# Shaping an antibody against a BrnT family toxin

A lysine on a helix of the target, a BrnT family toxin, lay where the two chains of an antibody Fv met. The heavy chain (HC) gathered around its side chain, while the light chain (LC) hydrogen-bonded to its backbone. All structures and binding effects here were computed rather than measured.

Target sequence: MKAAFDLILDDGSGVLPFEWDTNKDLENQKKHGISFEDAAEIFQNETLTAEDESSVGELREVSIGRLGPDGNAPLILCVVHTDRGGAYRLISARKATSHERSNFDVYFKKTYH

Starting design: VH: QVQLQESGPGLVKPSETLSLTCTVSGFSINGYSSHWVRQAPGKGLEWLGVIWSDGTTPYNTPFTSRLTISVDTSKNQFSLKLSSVTAADTAVYYCARTEGSTRMHWGQGTLVTVSS VL: EIVLTQSPDFQSVTPKEKVTITCRASQSDDLVVHWYQQKPDQSPKLLIKHDSILLSGIPSRFSGSGSGTDFTLTINSLEAEDAATYYCQQDYDEIYTFGQGTKLEIK

Backbone model:
């Protein structure tokens, strides 16, 4: 079953459309404790995005971004998605690894105490 | 407005089965996870188990042989059965429902005393 | 099985002081932690989700952070109403776990 979700950007710049399979969302909640609705919120903030290839040949992207407000050591997620008619189709979401977090922090010139 | 209400006997005899029902109003329990948590007097929170929207029911390890969580979607209710109770099962029992993975809505809790 | 160990178990605190409560996970470095407040004879109340996100209506004196398997809840200027028991919670891999709790009292 497909769910649709529109993320209204806090800076007033527009709306980002999302979609996902509700069974994949449930499995992601079970495995990682993260819903796709919560994961979509990283796109309120800057993301580091790279291409990834799927086993079925569909182009996937991996976006690494902050969930929630900036601050001391905020939560960084790794979100896998693909394009579906201009919408972000979410496939998986998890906490970024230490290596991925470090790359994100270096890229955006973040320093924590 | 989402509300959860625990109901069931406040007193259960040792070796019998503790049985509680949580009635949910304001939202359907379809599409959400439904939890039971307990708290022995003066002790911390202890998660018992969950029934996921797909019917799977993981339980906390000490309870896997005694615990059953079930759902009745037509009544918007979910239930707890804990078999072979002892005095150690005396606790306040909470039902809870998540909205998303981390946003629990809690019932007010019901004390169940296990005593002969 | 993941065990969450909180420190301290109990603390008596002067109003206006900073309080830090720690939560350590026994394993796994990809956990997300949530914090609950429970006052006597009340249900637990979610304060912070996903390590650091305050729920609507929670005072800004509360904050959270996480690093590896170590997580903290901070109250920057304690108020009398903050006397309660605090729990960390995780939900990785279908199993929910609570820390043992930290009770704060006012001196």
């Amino acid at each position: 079953m497909k769910a649709a979700f529109d993320l209204i950007l806090d800076d007033g710049s527009g709306v980002l459309p999302f979609e996902w399979d509700t069974n994949k969302d449930l499995e992601n909640q079970k495995k990682h404790g993260i819903s796709f609705e919560d994961a979509a919120e990283i796109f309120q903030n800057e993301t580091l995005t790279a291409e990834d290839e799927s086993s079925v040949g569909e182009l996937r992207e991996v976006s690494i971004g902050r969930l929630g407000p900036d601050g001391n050591a905020p939560l960084i997620l790794c979100v896998v998605h693909t394009d579906r008619g201009g919408a972000y189709r979410l496939i998986s979401a998890r906490k970024a690894t230490s290596h991925e977090r470090s790359n994100f922090d270096v890229y955006f010139k973040k320093t924590y105490h | 407005q989402v509300q959860l209400q625990e109901s069931g006997p406040g007193l259960v005899k040792p070796s019998e089965t503790l049985s509680l029902t949580c009635t949910v109003s304001g939202f359907s329990i379809n599409g959400y996870s439904s939890h039971w948590v307990r708290q022995a007097p003066g002790k911390g929170l202890e998660w018992l188990g969950v029934i996921w929207s797909d019917g799977t029911t993981p339980y906390n390890t000490p309870f896997t042989s005694r615990l059953t969580i079930s759902v009745d979607t037509s009544k918007n209710q979910f239930s707890l059965k804990l078999s072979s109770v002892t005095a150690a099962d005396t606790a306040v029992y909470y039902c809870a429902r998540t909205e998303g993975s981390t946003r629990m809505h809690w019932g007010q809790g019901t004390l169940v005393t296990v005593s002969s | 099985e993941i065990v969450l160990t909180q420190s301290p178990d109990f603390q008596s605190v002067t109003p206006k002081e900073k309080v830090t409560i720690t939560c350590r996970a026994s394993q796994s470095d990809d956990l997300v932690v949530h914090w609950y407040q429970q006052k006597p004879d009340q249900s637990p109340k979610l304060l912070i989700k996903h390590d650091s996100i305050l729920l609507s209506g929670i005072p800004s004196r509360f904050s959270g952070s996480g690093s590896g398997t170590d997580f903290t809840l901070t109250i920057n200027s304690l108020e009398a109403e903050d006397a309660a028991t605090y729990y960390c919670q995780q939900d990785y891999d279908e199993i929910y776990t609570f820390g043992q709790g930290t009770k704060l009292e006012i001196k």

Binder residues carry HC or LC, and all others belong to the target. Numbering is sequential along each chain and follows no antibody scheme.

The lysine was K30. HC CDR-H2 covered it and neighbouring L26 and Q29, while LC CDR-L1 and CDR-L2 reached D38, L67, L75 and K95. Each variant was built on the best design so far, the working design, and compared with it.

## Around K30 and the loops beside it

Per the model, HC D54W with LC S52I probably impaired recognition severely. HC D54 had formed a salt bridge with K30 and rested against L26, while LC S52, in CDR-L2, had grazed P74 and L75. The variant could not be placed reliably on the target. Losing the charge pair was a plausible cause, but the changes were not separated, and both were dropped.

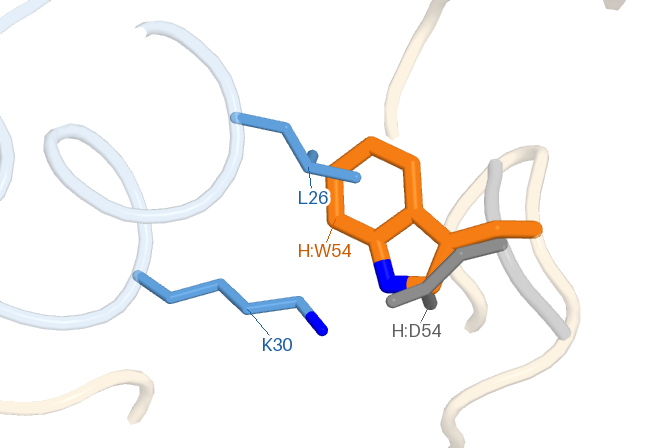
HC D54W laid onto the earlier pose near L26 and K30, with the old side chain gray, the new one orange and target residues blue. Throughout, dashed lines are the polar contacts of just the one model drawn; only those that persist from model to model count as bonds in the text.

When the binder took on LC L31I in CDR-L1 and LC E94Q in CDR-L3, the predicted result was improved binding. Both positions kept their backbone hydrogen bonds, to K95 and K30 respectively. Elsewhere, LC H50 gained a bond to the G33 backbone and LC D51 lost its salt bridge with K95. These contacts did not clearly explain the gain. The pair entered the working design.

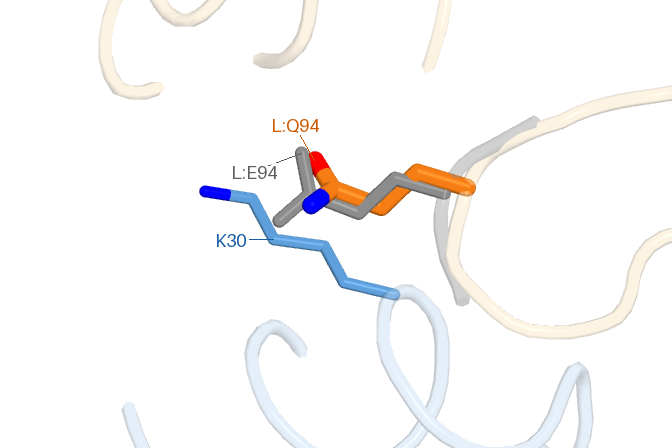
LC E94Q beside target K30.

HC T56S left the modelled binder about as sticky as before and was set aside. Serine preserved this CDR-H2 position's hydrogen bond to K30, suggesting that threonine's extra methyl group contributed little.

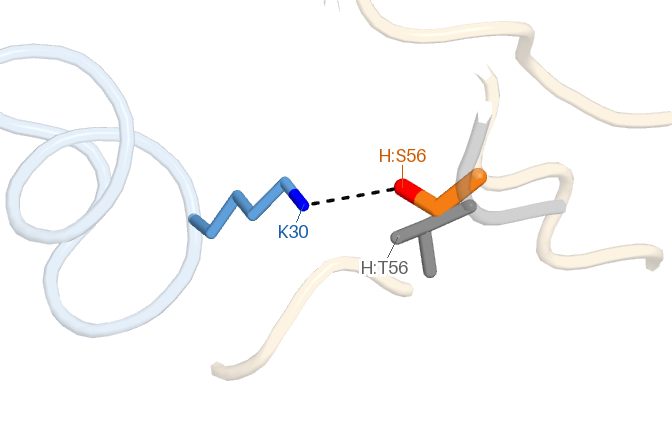
HC T56S beside target K30.

According to the model, LC D51Y with LC D91N probably left recognition intact. The tyrosine in CDR-L2 turned a glancing contact with L75 into packing and bonded to the backbones of A73 and L75. LC N91, in CDR-L3, only skimmed the target, as the aspartate had. LC H50 switched its hydrogen bond from G33 to D38. The new contacts brought no evident advantage, and neither change was kept.

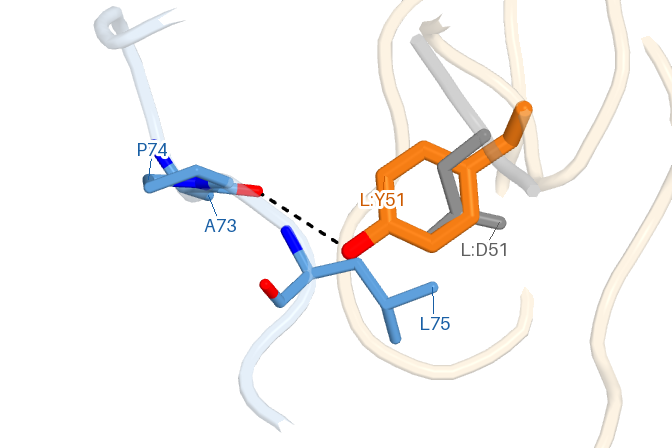
LC D51Y with target A73, P74 and L75.

## From T22 to the acidic patch at D38

With HC W52Y and HC S101R, the computed result was a large loss of binding. The tryptophan had spanned L26, Q29 and K30, whereas the smaller tyrosine no longer covered Q29. In CDR-H3, the arginine formed salt bridges with E37 and E41, where serine had only brushed D38. Those attractive charge pairs did not rescue the variant, perhaps because the broad indole mattered more. It was discarded.

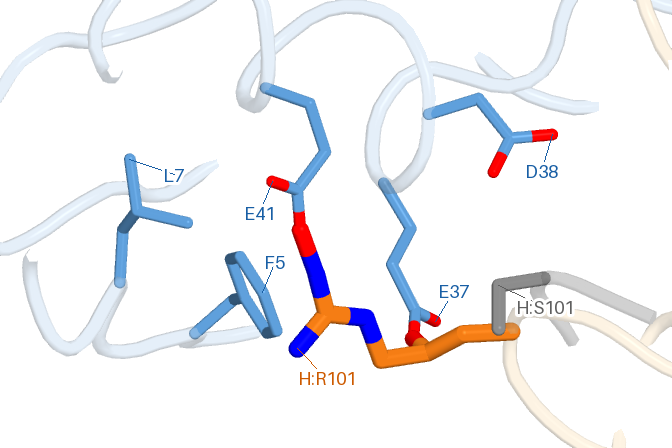
HC S101R with target F5, L7, E37, D38 and E41.

HC S53R with LC D91N rendered the binder stickier in the prediction. Serine had scarcely reached L26, but the long arginine lay against it and hydrogen-bonded to T22 and N23. HC Y32, in CDR-H1, also settled against D25 and L26. LC N91 remained peripheral, and LC H50 lost its G33 bond. The contacts pointed toward the arginine, though it was never tested alone. Both changes were carried forward.

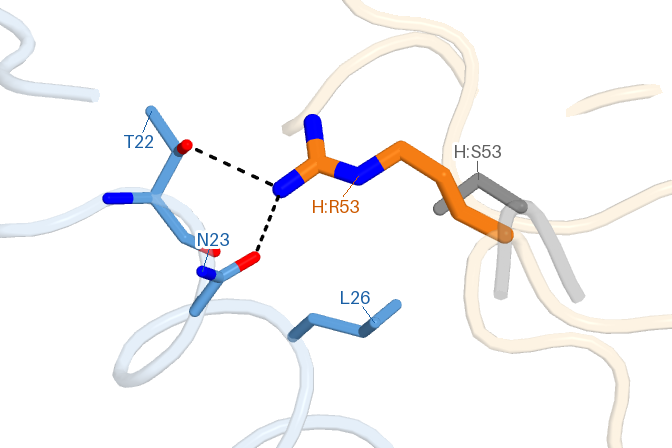
HC S53R with target T22, N23 and L26.

Per the model, LC H50K with LC D51M probably weakened recognition greatly. The histidine had hydrogen-bonded to D38 and packed against L67 and L75. Lysine kept that packing and formed a salt bridge with D38, while methionine lay against L75. HC G100 lost its backbone bond to Q29, but the contacts hardly explained so large a decline. The working design stood.

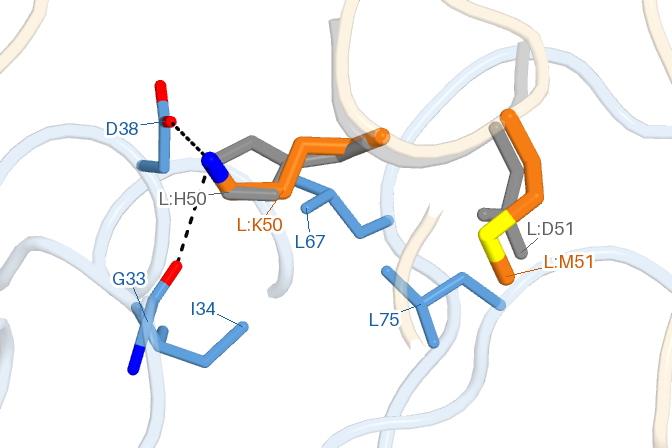
LC H50K and LC D51M with target G33, I34, D38, L67 and L75.

Giving the binder HC T102N and LC Q94K produced essentially no change in predicted binding. The CDR-H3 asparagine traded threonine's hydrogen bond to D38 for bonds to S35, apparently an even exchange. LC K94 kept the backbone pairing with K30, which needs no particular side chain. Neither was adopted.

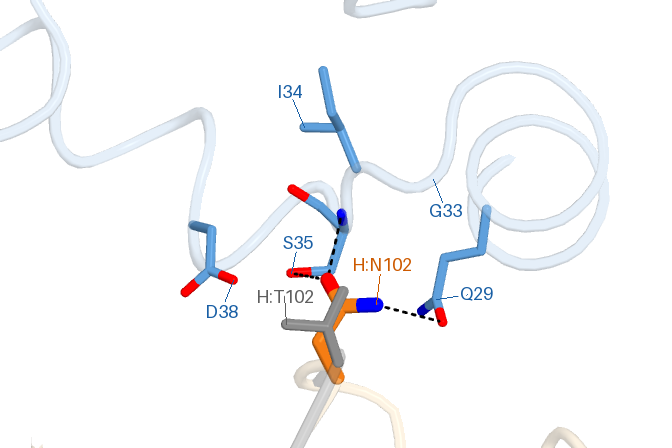
HC T102N with target Q29, G33, I34, S35 and D38.

## The light chain over G33 and L75

LC V32F made the modelled binder stickier toward the target. Valine at this CDR-L1 position had reached only L75. The phenyl ring extended across H32, G33, I34, L75, L77 and K95, probably burying more of this partly hydrophobic surface. HC T102 also gained bonds to S35, and LC H50 moved its bond from D38 to G33. Made alone, this change could be credited with the gain, and it joined the working design.

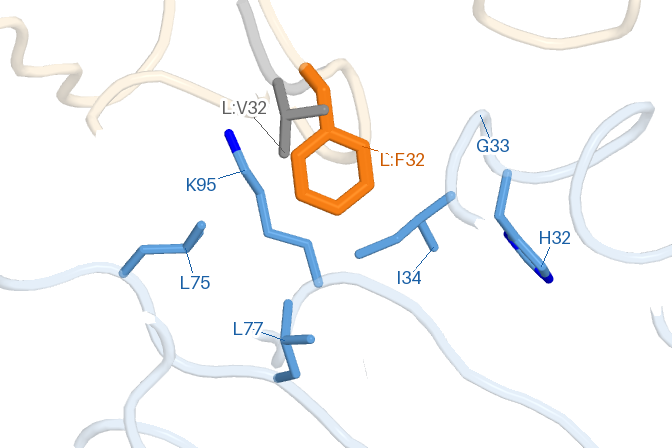
LC V32F with target H32, G33, I34, L75, L77 and K95.

In the model, LC L55M with LC D93N probably left recognition as it was. Neither residue at LC 55, in CDR-L2, touched the target consistently. LC 93 bonded to K30 and K31 through its backbone before and after, which may explain why its charge was dispensable. The pair was not retained.

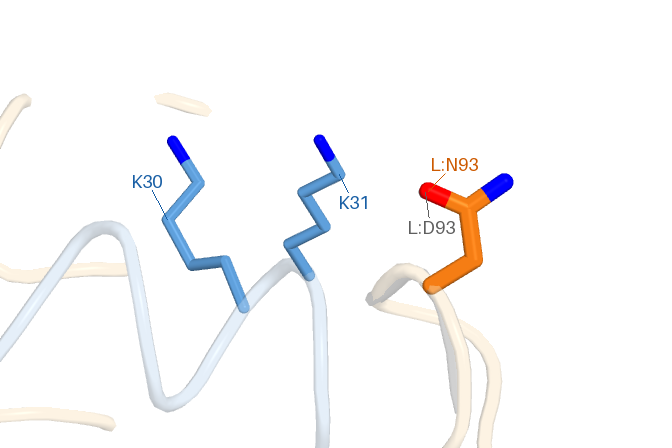
LC D93N beside target K30 and K31.

When the binder took on LC F32T and LC N91F, expected binding stayed about level. Threonine retreated to L75 alone, while the new phenylalanine replaced a hydrogen bond to G33 with packing against K30, H32 and G33. One ring may have compensated for the other by covering some of the same surface from another loop. The working design kept LC F32 and LC N91.

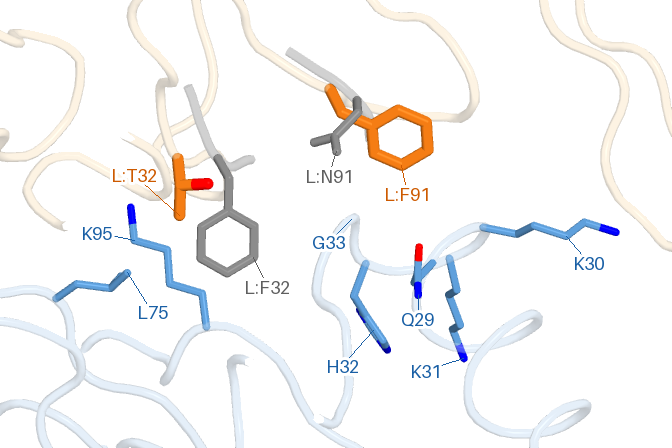
LC F32T and LC N91F with target Q29 through G33, L75 and K95.

## The helix face around L26

HC R53Q with HC G100Q rendered the binder neither clearly more nor less sticky in the calculation. HC Q53 still touched L26 but lacked the bonds to T22 and N23, and HC Y32 let go of D25 and L26. In CDR-H3, HC Q100 reached S35 and E37, while HC S101 took over the backbone bond to Q29. Gains seemed to offset losses, and the variant was set aside.

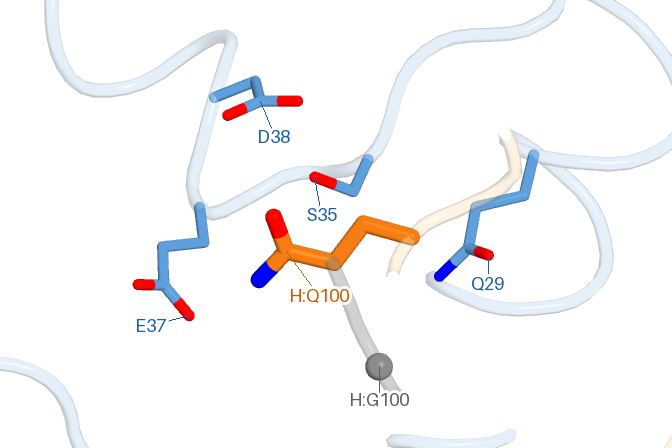
HC G100Q with target Q29, S35, E37 and D38, the old binder laid onto the new pose.

Per the model, HC W52Q with LC Q94W probably damaged recognition badly. Glutamine merely grazed L26, giving up the indole's packing along the helix, and HC Y32 lost its hold on D25 and L26. LC W94 covered L26, Q29 and K30, the very residues vacated, which suggested that a tryptophan arriving from elsewhere was no substitute. Both changes were rejected.

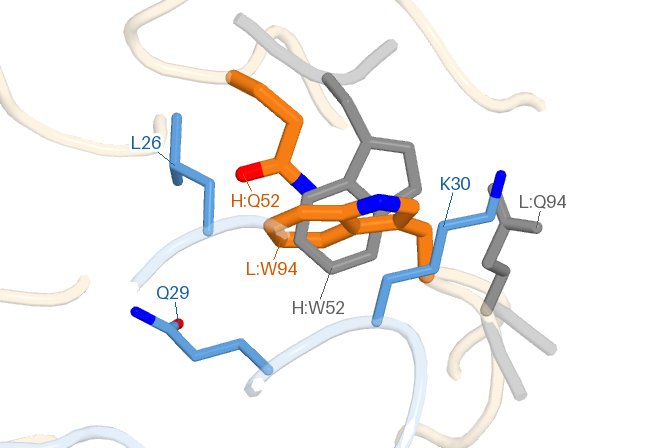
LC Q94W and HC W52Q with target L26, Q29 and K30.

With HC Y32V and HC R53I, the predicted result was little change in binding. Valine gave up the tyrosine's bond to D25 and most of its packing. Isoleucine stayed against L26 but could not hydrogen-bond to T22 or N23. Such polar contacts may have been worth little, since water competes for them. The working design was unchanged.

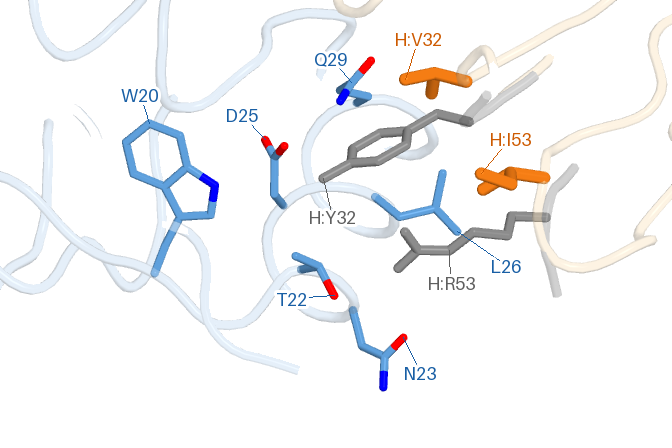
HC Y32V and HC R53I with target W20, T22, N23, D25, L26 and Q29.

HC Y32V with LC I53V left the modelled binder roughly as sticky. HC V32 again only brushed L26 and Q29, and neighbouring HC R53 lost part of its grip on the helix. In CDR-L2, valine rested on L67 as isoleucine had. The tyrosine again appeared replaceable, though neither change was kept.

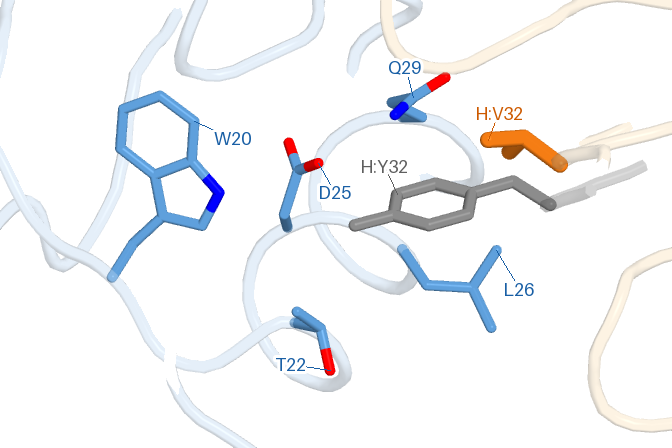
HC Y32V with target W20, T22, D25, L26 and Q29.

According to the model, HC D54G with LC D51N probably impaired recognition sharply. In the working design, HC D54 paired with K30, and LC D51 had regained its salt bridge with K95. The variant removed both charges and yielded no dependable bound structure, so it was dropped. Suspicion fell on HC 54, because LC 51 had earlier tolerated tyrosine, but the effects were not isolated.

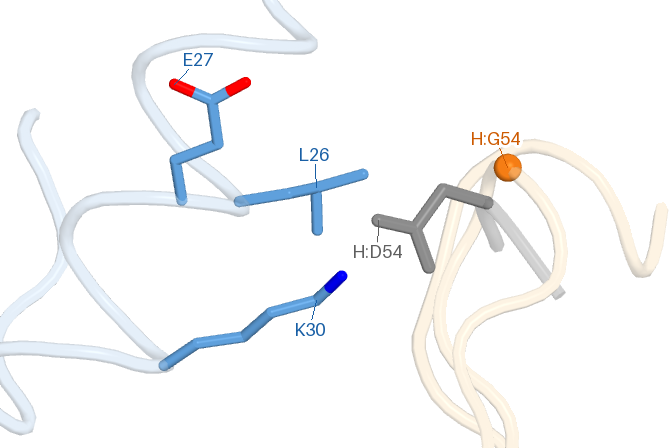
HC D54G with target L26, E27 and K30.

## The interface as a whole

The best design carried HC S53R together with LC L31I, LC V32F, LC D91N and LC E94Q. It was predicted to bind far better than the start, with a confidently modelled interface.

Final design: VH: QVQLQESGPGLVKPSETLSLTCTVSGFSINGYSSHWVRQAPGKGLEWLGVIWRDGTTPYNTPFTSRLTISVDTSKNQFSLKLSSVTAADTAVYYCARTEGSTRMHWGQGTLVTVSS VL: EIVLTQSPDFQSVTPKEKVTITCRASQSDDIFVHWYQQKPDQSPKLLIKHDSILLSGIPSRFSGSGSGTDFTLTINSLEAEDAATYYCQQNYDQIYTFGQGTKLEIK

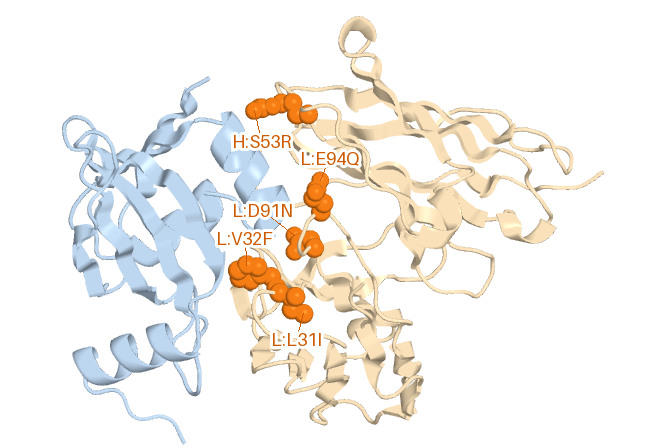
The whole final complex, with the target pale blue, the binder pale orange and side chains that differ from the start as orange spheres.

On the helix, the predictions favored a broad aromatic at HC 52 across L26, Q29 and K30, and an acid at HC 54 paired with K30. Every variant that replaced HC W52, HC D54 or LC H50, near G33 and D38, fared far worse, although each included a second change. The clearest gain came from phenylalanine at LC 32, over I34, L75 and L77, and a ring at LC 91 appeared able to stand in for it.

Elsewhere the predictions were more permissive. HC 53 accepted arginine, glutamine or isoleucine, all long enough to lie against L26, and HC 56 accepted either small hydroxyl side chain. LC 31, LC 93 and LC 94 hydrogen-bonded through their backbones and allowed some variety. The move to avoid was giving up the tryptophan, aspartate or histidine at the core, even when the variant offered new salt bridges in return.